The target is a bacterial DUF3088 domain-containing protein.

Target sequence: MRDTLYVLRPGFSDKGAVWFCPYSAQVIGLLTYYPRLRETLDVVELDFMKPRYPVATLLGEDHQSLPVLVLGAGSPSSAKDVHVEEAGGVRYVSKTIEILRYLAATRGLPAPH

Starting nanobody (VHH) sequence, with both chains numbered sequentially: QVQLQESGGGLVQPGGSLRLSCAASGSTFGIYSMGWYRQAPGKQRELVAAIAINGRAVYADSVKGRFTISRDNAKNTVYLQMNSLKPEDTAVYYCTAYDLETPREYWGQGTQVTVSS

Everything said here about structures and binding comes from computational prediction rather than measurement.

The first design makes the edit E105P in the binder's CDR3. In comparison to the starting design, it shows a large predicted loss of affinity. E105 only grazes the target's Y53, yet with proline in its place the complex cannot be modelled reliably. So slight a contact hardly explains the loss. More likely, proline's rigid ring and missing backbone NH disturb the end of CDR3.

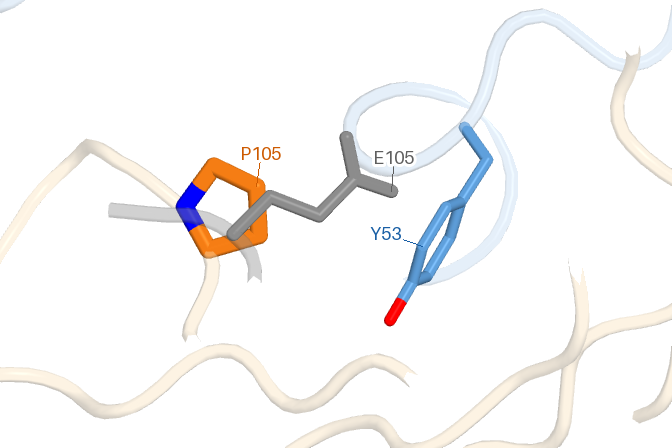
E105P beside the target's Y53, with the old side chain in gray, the new one in orange and target residues in blue. Dashes in these pictures mark polar contacts in a single prediction; the discussion ignores those that don't recur across predictions.

In the presence of V58S, in CDR2, predicted binding is greatly diminished. The binder's V58 nestles among the target's P51, A56, T57 and E61, and with serine the binder finds no dependable placement. Serine is smaller and polar, so it probably cannot cover the nonpolar surfaces that valine's methyl groups reach.

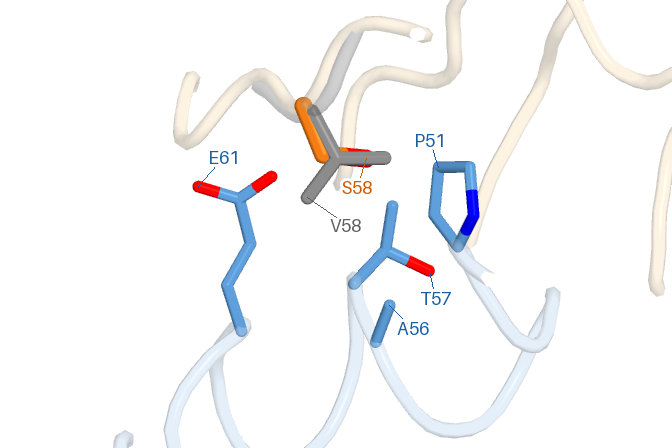
V58S laid onto the earlier design's pose, with the target's P51, A56, T57 and E61.

The binder bearing S33G in CDR1 and L100F in CDR3 is predicted to stick to the target far worse than the starting design. Its S33 lies against the target's Y53, hydrogen-bonds to it through the backbone and also bonds to T57, while its L100 meets the target's M1 and L58. The edited binder has no well-defined binding mode. Glycine may loosen CDR1, or phenylalanine may crowd its site, but their effects cannot be separated.

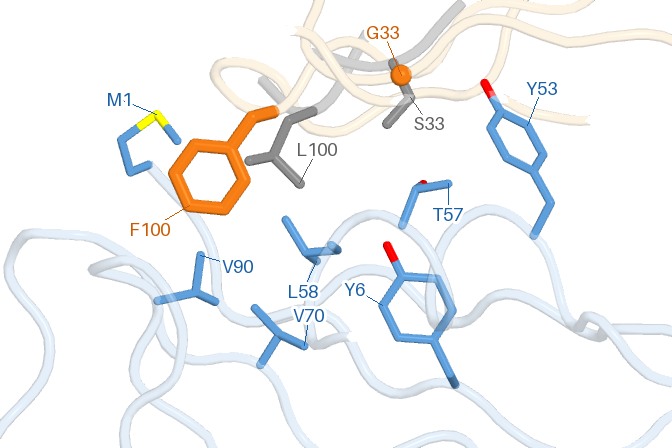
S33G and L100F, with target residues including M1, Y53, T57 and L58.

When Y59N is introduced into CDR2, predicted binding holds about steady. Tyrosine and asparagine alike make only glancing contact with the target's P51 and E61, so the aromatic ring seems to add little to the interface. The edit is not kept.

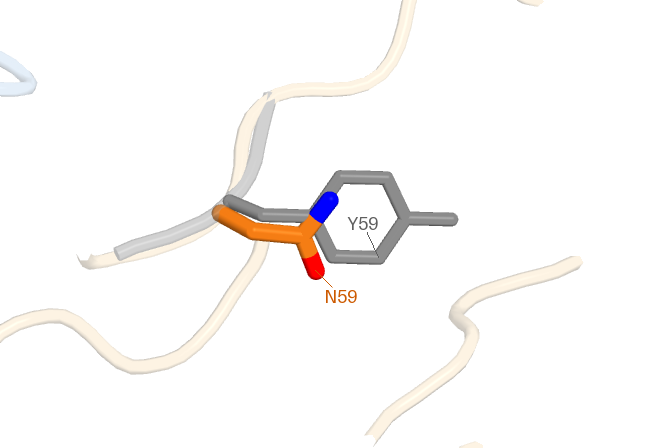
Y59N, with no target residue close enough to be drawn.

What E105M does in the model is boost binding. Where the binder's glutamate only brushes the target's Y53, methionine rests against it. A flexible, uncharged side chain suits an aromatic neighbor, which plausibly explains the gain. Nearby, the binder's T96 trades its packing against Y53 for a hydrogen bond to it, its Y98 loses contact with Y53, and its P103 reaches the target's V44. This becomes the best design so far, and E105M is carried forward.

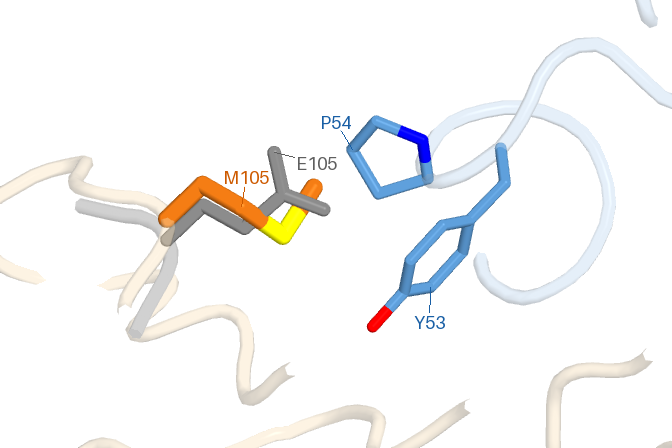
E105M with the target's Y53 and P54.

Applied to this binder, the CDR3 edit Y98A is predicted to be highly detrimental. The binder's Y98 hydrogen-bonds to the target's Y6 and presses against both Y6, on a strand, and P54, on a helix. Alanine has neither the reach nor the polar group to bridge them, which is probably why no convincing complex emerges.

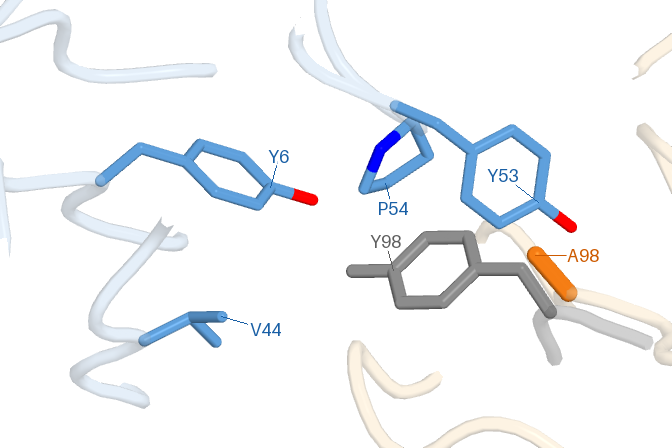
Y98A with the target's Y6, V44, Y53 and P54.

In comparison to the best design so far, the binder carrying S33I and Y98F shows a large predicted loss of affinity. Its placement on the target becomes uncertain. Isoleucine puts a bulky branch where the binder's S33 touches the target's Y53 and bonds to T57. Phenylalanine keeps the ring of the binder's Y98 but lacks the hydroxyl for bonding to the target's Y6. This design alone cannot show which edit is responsible.

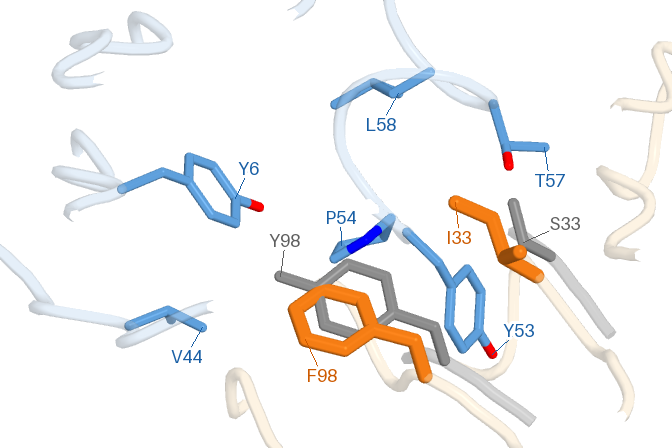
S33I and Y98F, with target residues including Y6, Y53, P54 and T57.

In the presence of I51E in CDR2 and Y98R in CDR3, predicted binding falls sharply. No trustworthy pose remains. The binder's I51 is only marginally in contact with the target's T57, and this position usually faces the nanobody's core, where a charge would be costly. Arginine, meanwhile, replaces the ring that fits against the target's Y6 and P54 with a long, charged chain. Either edit could account for the loss.

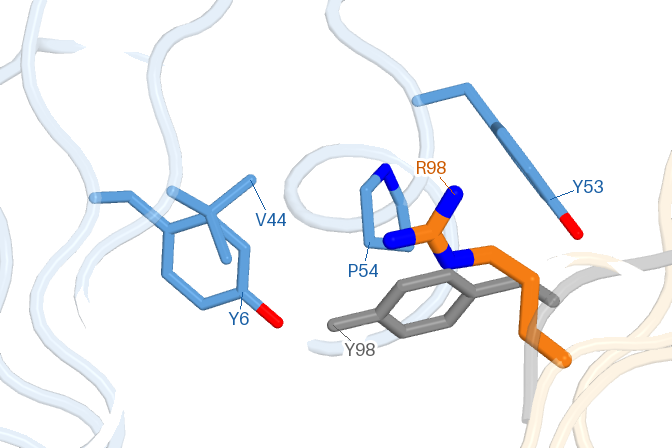
Y98R with the target's Y6, V44, Y53 and P54.

The binder bearing S33I alone is expected to stick far worse than the best design so far. Serine fits against the target's Y53 and hydrogen-bonds to T57, whereas the isoleucine variant cannot be placed with confidence. The likely reason is too little room for a branched side chain. Since S33I is enough to cause such a loss, its earlier pairing with Y98F leaves open whether phenylalanine is tolerated at binder position 98.

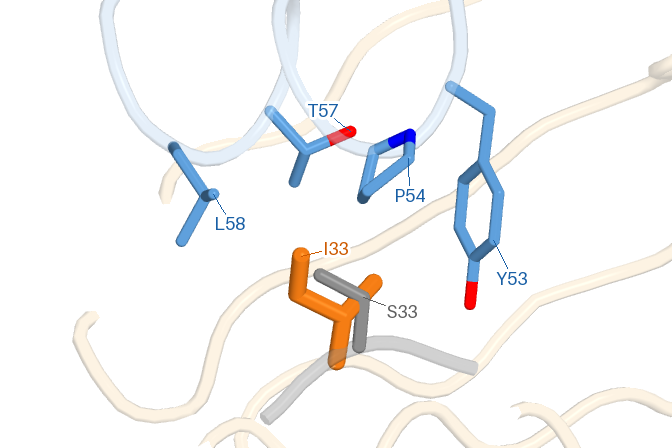
S33I with the target's Y53, P54, T57 and L58.

When L100R and E101S are introduced together into CDR3, predicted binding improves. At this stage the binder's L100 touches only the target's L58, while arginine extends across M1, L58 and V90. Serine gives up the glutamate's packing against the target's M1 and its hydrogen bond to that residue's backbone, and the binder's T96 loses its bond to Y53. Arginine's longer reach may outweigh these losses, though removing the glutamate's charge could also help, and neither edit is tested alone. Both are carried forward in the new best design so far.

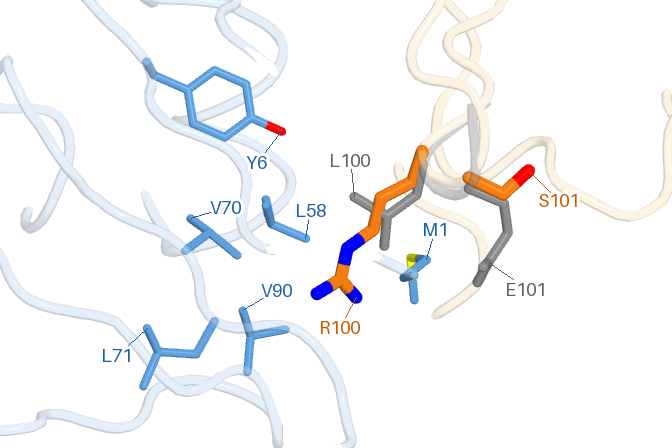
L100R and E101S, with target residues including M1, L58, L71 and V90.

What S33A does, according to the prediction, is leave binding about as it was. Alanine preserves the contact with the target's Y53 and the backbone hydrogen bond to it, but cannot bond to T57. The binder's A52 also loses touch with T57, while its T96 regains the bond to Y53. Set beside S33I, this suggests that small size matters more here than the hydroxyl. Serine is retained.

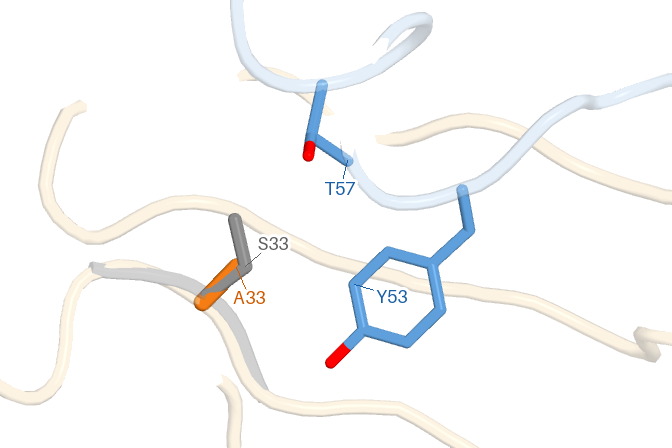
S33A with the target's Y53 and T57.

Applied to the best design so far, Y98T is predicted to be very harmful to binding. The model no longer settles on a clear pose. Threonine has a hydroxyl, but on a side chain probably too short to reproduce tyrosine's bond to the target's Y6, and it has no ring to lay against Y6 and P54.

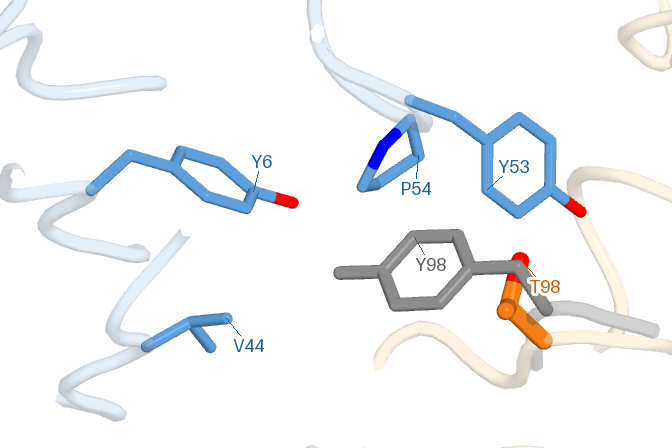
Y98T with the target's Y6, V44, Y53 and P54.

Compared with the best design so far, the binder carrying I51N shows a loss of predicted affinity. Both side chains only skim the target's T57, and the contact changes lie elsewhere. The binder's S33 switches its hydrogen bond from T57 to Y53, its A52 leaves T57, and its Y98 stops packing against the target's Y6. A polar residue at this probably inward-facing position may unsettle the loops it supports.

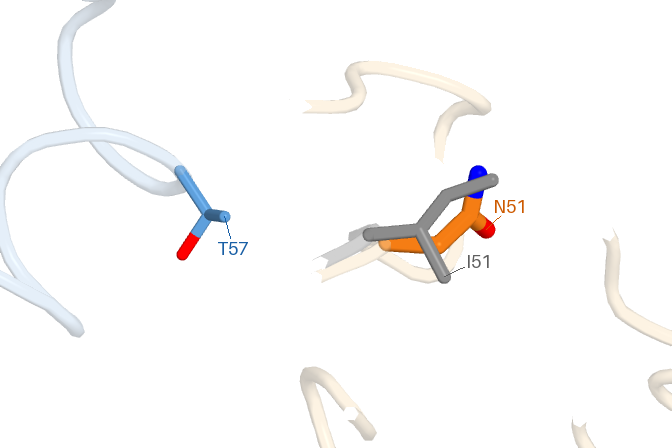
I51N with the target's T57.

In the presence of Y32H, in CDR1, predicted binding is enhanced. Histidine leans on the target's L58, as tyrosine does. The binder's T96 recovers its hydrogen bond to the target's Y53, and its R100 loses contact with L58. The smaller ring may let the neighboring loops settle better, but the contacts offer no clear explanation. Y32H is carried forward, making this the best design so far.

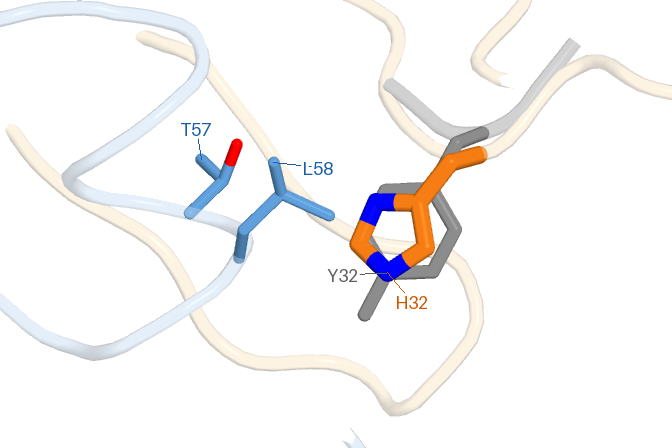
Y32H with the target's T57 and L58.

The binder bearing Y98G is modelled as sticking far worse than the best design so far. Glycine removes the whole side chain that bonds to the target's Y6 and covers Y6 and P54, and the binding mode becomes unclear. Added flexibility in CDR3 may contribute, but the similar losses with alanine and threonine point to the missing tyrosine side chain as the main cause.

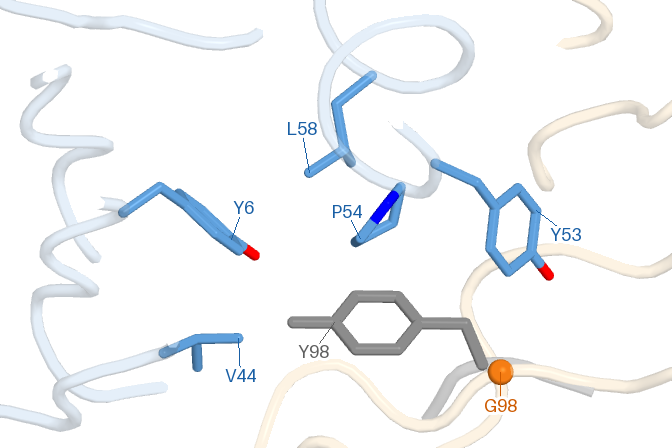
Y98G with the target's Y6, V44, Y53, P54 and L58.

When A50M is introduced into CDR2, predicted binding declines steeply. Methionine still contacts the target's Y53, as alanine does. However, the binder's T96 loses its hydrogen bond to Y53, its S33 bonds to Y53 instead of T57, and its S101 gains contact with the target's M1. Position 50 seems to need a small residue to leave room for the target's ring. Methionine is favored beside this same tyrosine at position 105, so the available space appears to matter as much as the chemistry.

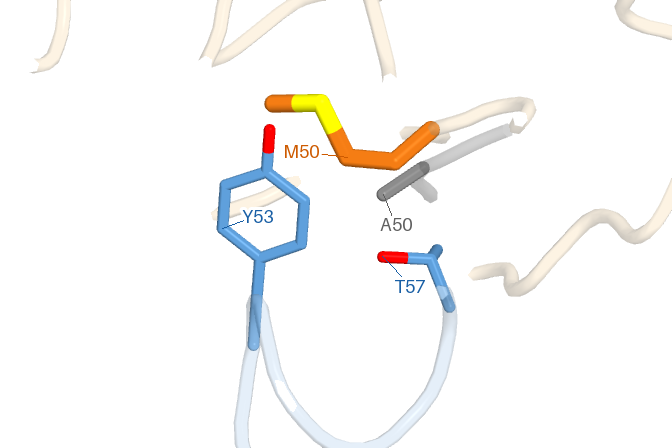
A50M with the target's Y53 and T57.

What A97L does, in CDR3, is reduce predicted binding. Neither alanine nor leucine makes more than passing contact with the target's Y53. The binder's T96 loses its bond to Y53, while its R100 returns to the target's L58. The extra bulk adds no useful contact of its own and may shift the base of CDR3, between the binder's T96 and Y98.

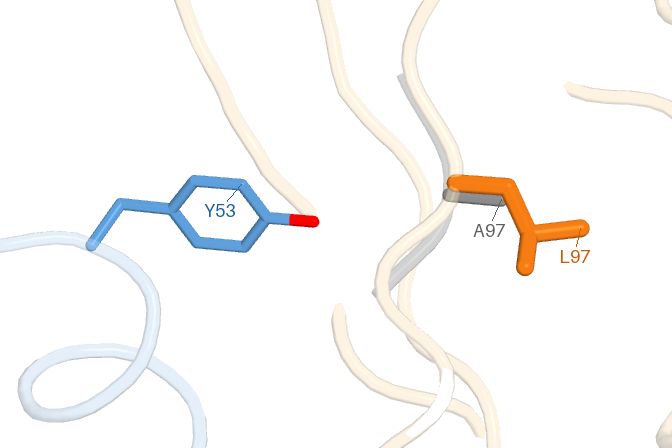
A97L with the target's Y53.

Applied to this binder, I51V is predicted to be roughly neutral. Valine, like isoleucine, sits at the fringe of the target's T57, and no other contact changes. Together with the loss from asparagine, this suggests that the position needs a hydrophobic side chain to support CDR2 but can spare a carbon. Isoleucine stays.

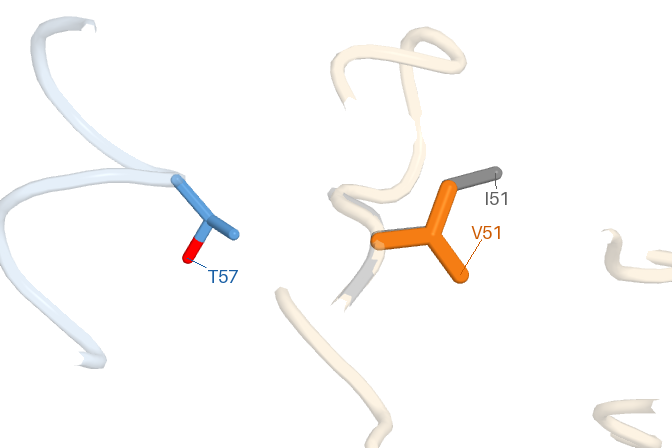
I51V with the target's T57.

In comparison to the best design so far, the binder carrying R100H shows a predicted loss of affinity. By now the binder's R100 lies along the target's M1 and V90 and hydrogen-bonds to the backbone of L71. Histidine keeps M1 and picks up L58, but loses V90 and the backbone bond. It is probably too short to do what arginine does, covering nonpolar surface with its stem while its tip reaches a backbone carbonyl. Arginine is retained.

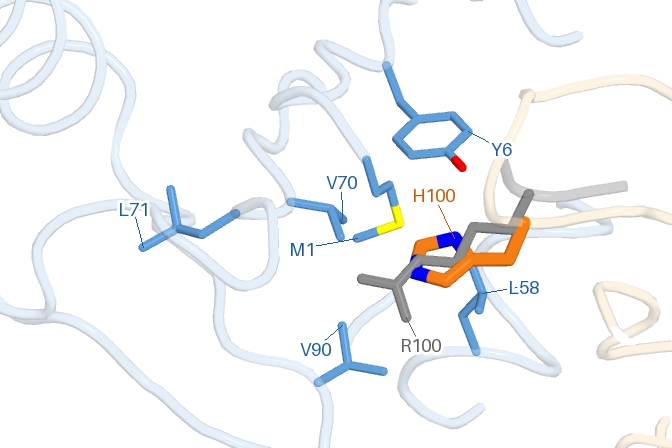
R100H with target residues including M1, L58, L71 and V90.

The best design overall carries Y32H, L100R, E101S and E105M. It is predicted to bind far better than the starting design, and its interface is modelled with confidence.

Final sequence: QVQLQESGGGLVQPGGSLRLSCAASGSTFGIHSMGWYRQAPGKQRELVAAIAINGRAVYADSVKGRFTISRDNAKNTVYLQMNSLKPEDTAVYYCTAYDRSTPRMYWGQGTQVTVSS

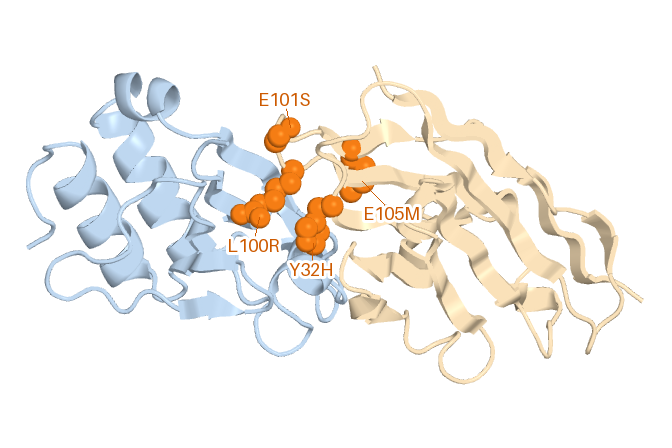
The whole final complex, with the target in pale blue, the binder in pale orange and the side chains that differ from the start as orange spheres.

The predictions favor a binder that encloses the target's Y53 without crowding it. The binder's framework residues Y37 and L47 touch this ring, as do S33, A50 and M105, and T96 hydrogen-bonds to it, although that bond comes and goes without tracking the outcomes. Position 33 is best kept small, as serine or alanine, and position 50 as alanine. Position 105 has room for methionine.

Along the target's helix and its flanking loops, the predictions favor valine at binder position 58, against the target's P51, A56, T57 and E61, and histidine over tyrosine at position 32, against L58. The binder's A52 touches T57 and its R56 bonds to the backbone of T57 and L58, but neither is tested by an edit.

Toward the target's strands, the models favor tyrosine at binder position 98, bridging Y6 and P54. Every design that replaces it fares far worse, though phenylalanine and arginine are never tried alone. At position 100 they favor arginine, adopted together with S101, for its reach to the target's M1, V90 and the backbone of L71. The binder's P103 extends the interface over the target's D42 and V44.

The predictions argue against bulk at binder positions 33, 50 and 97, serine at 58, small residues at 98, histidine at 100 and proline at 105. Slight contact with the target does not make a position free to change: 59 tolerates asparagine, but 51 is best kept hydrophobic, probably because it holds the binder's own loops in place.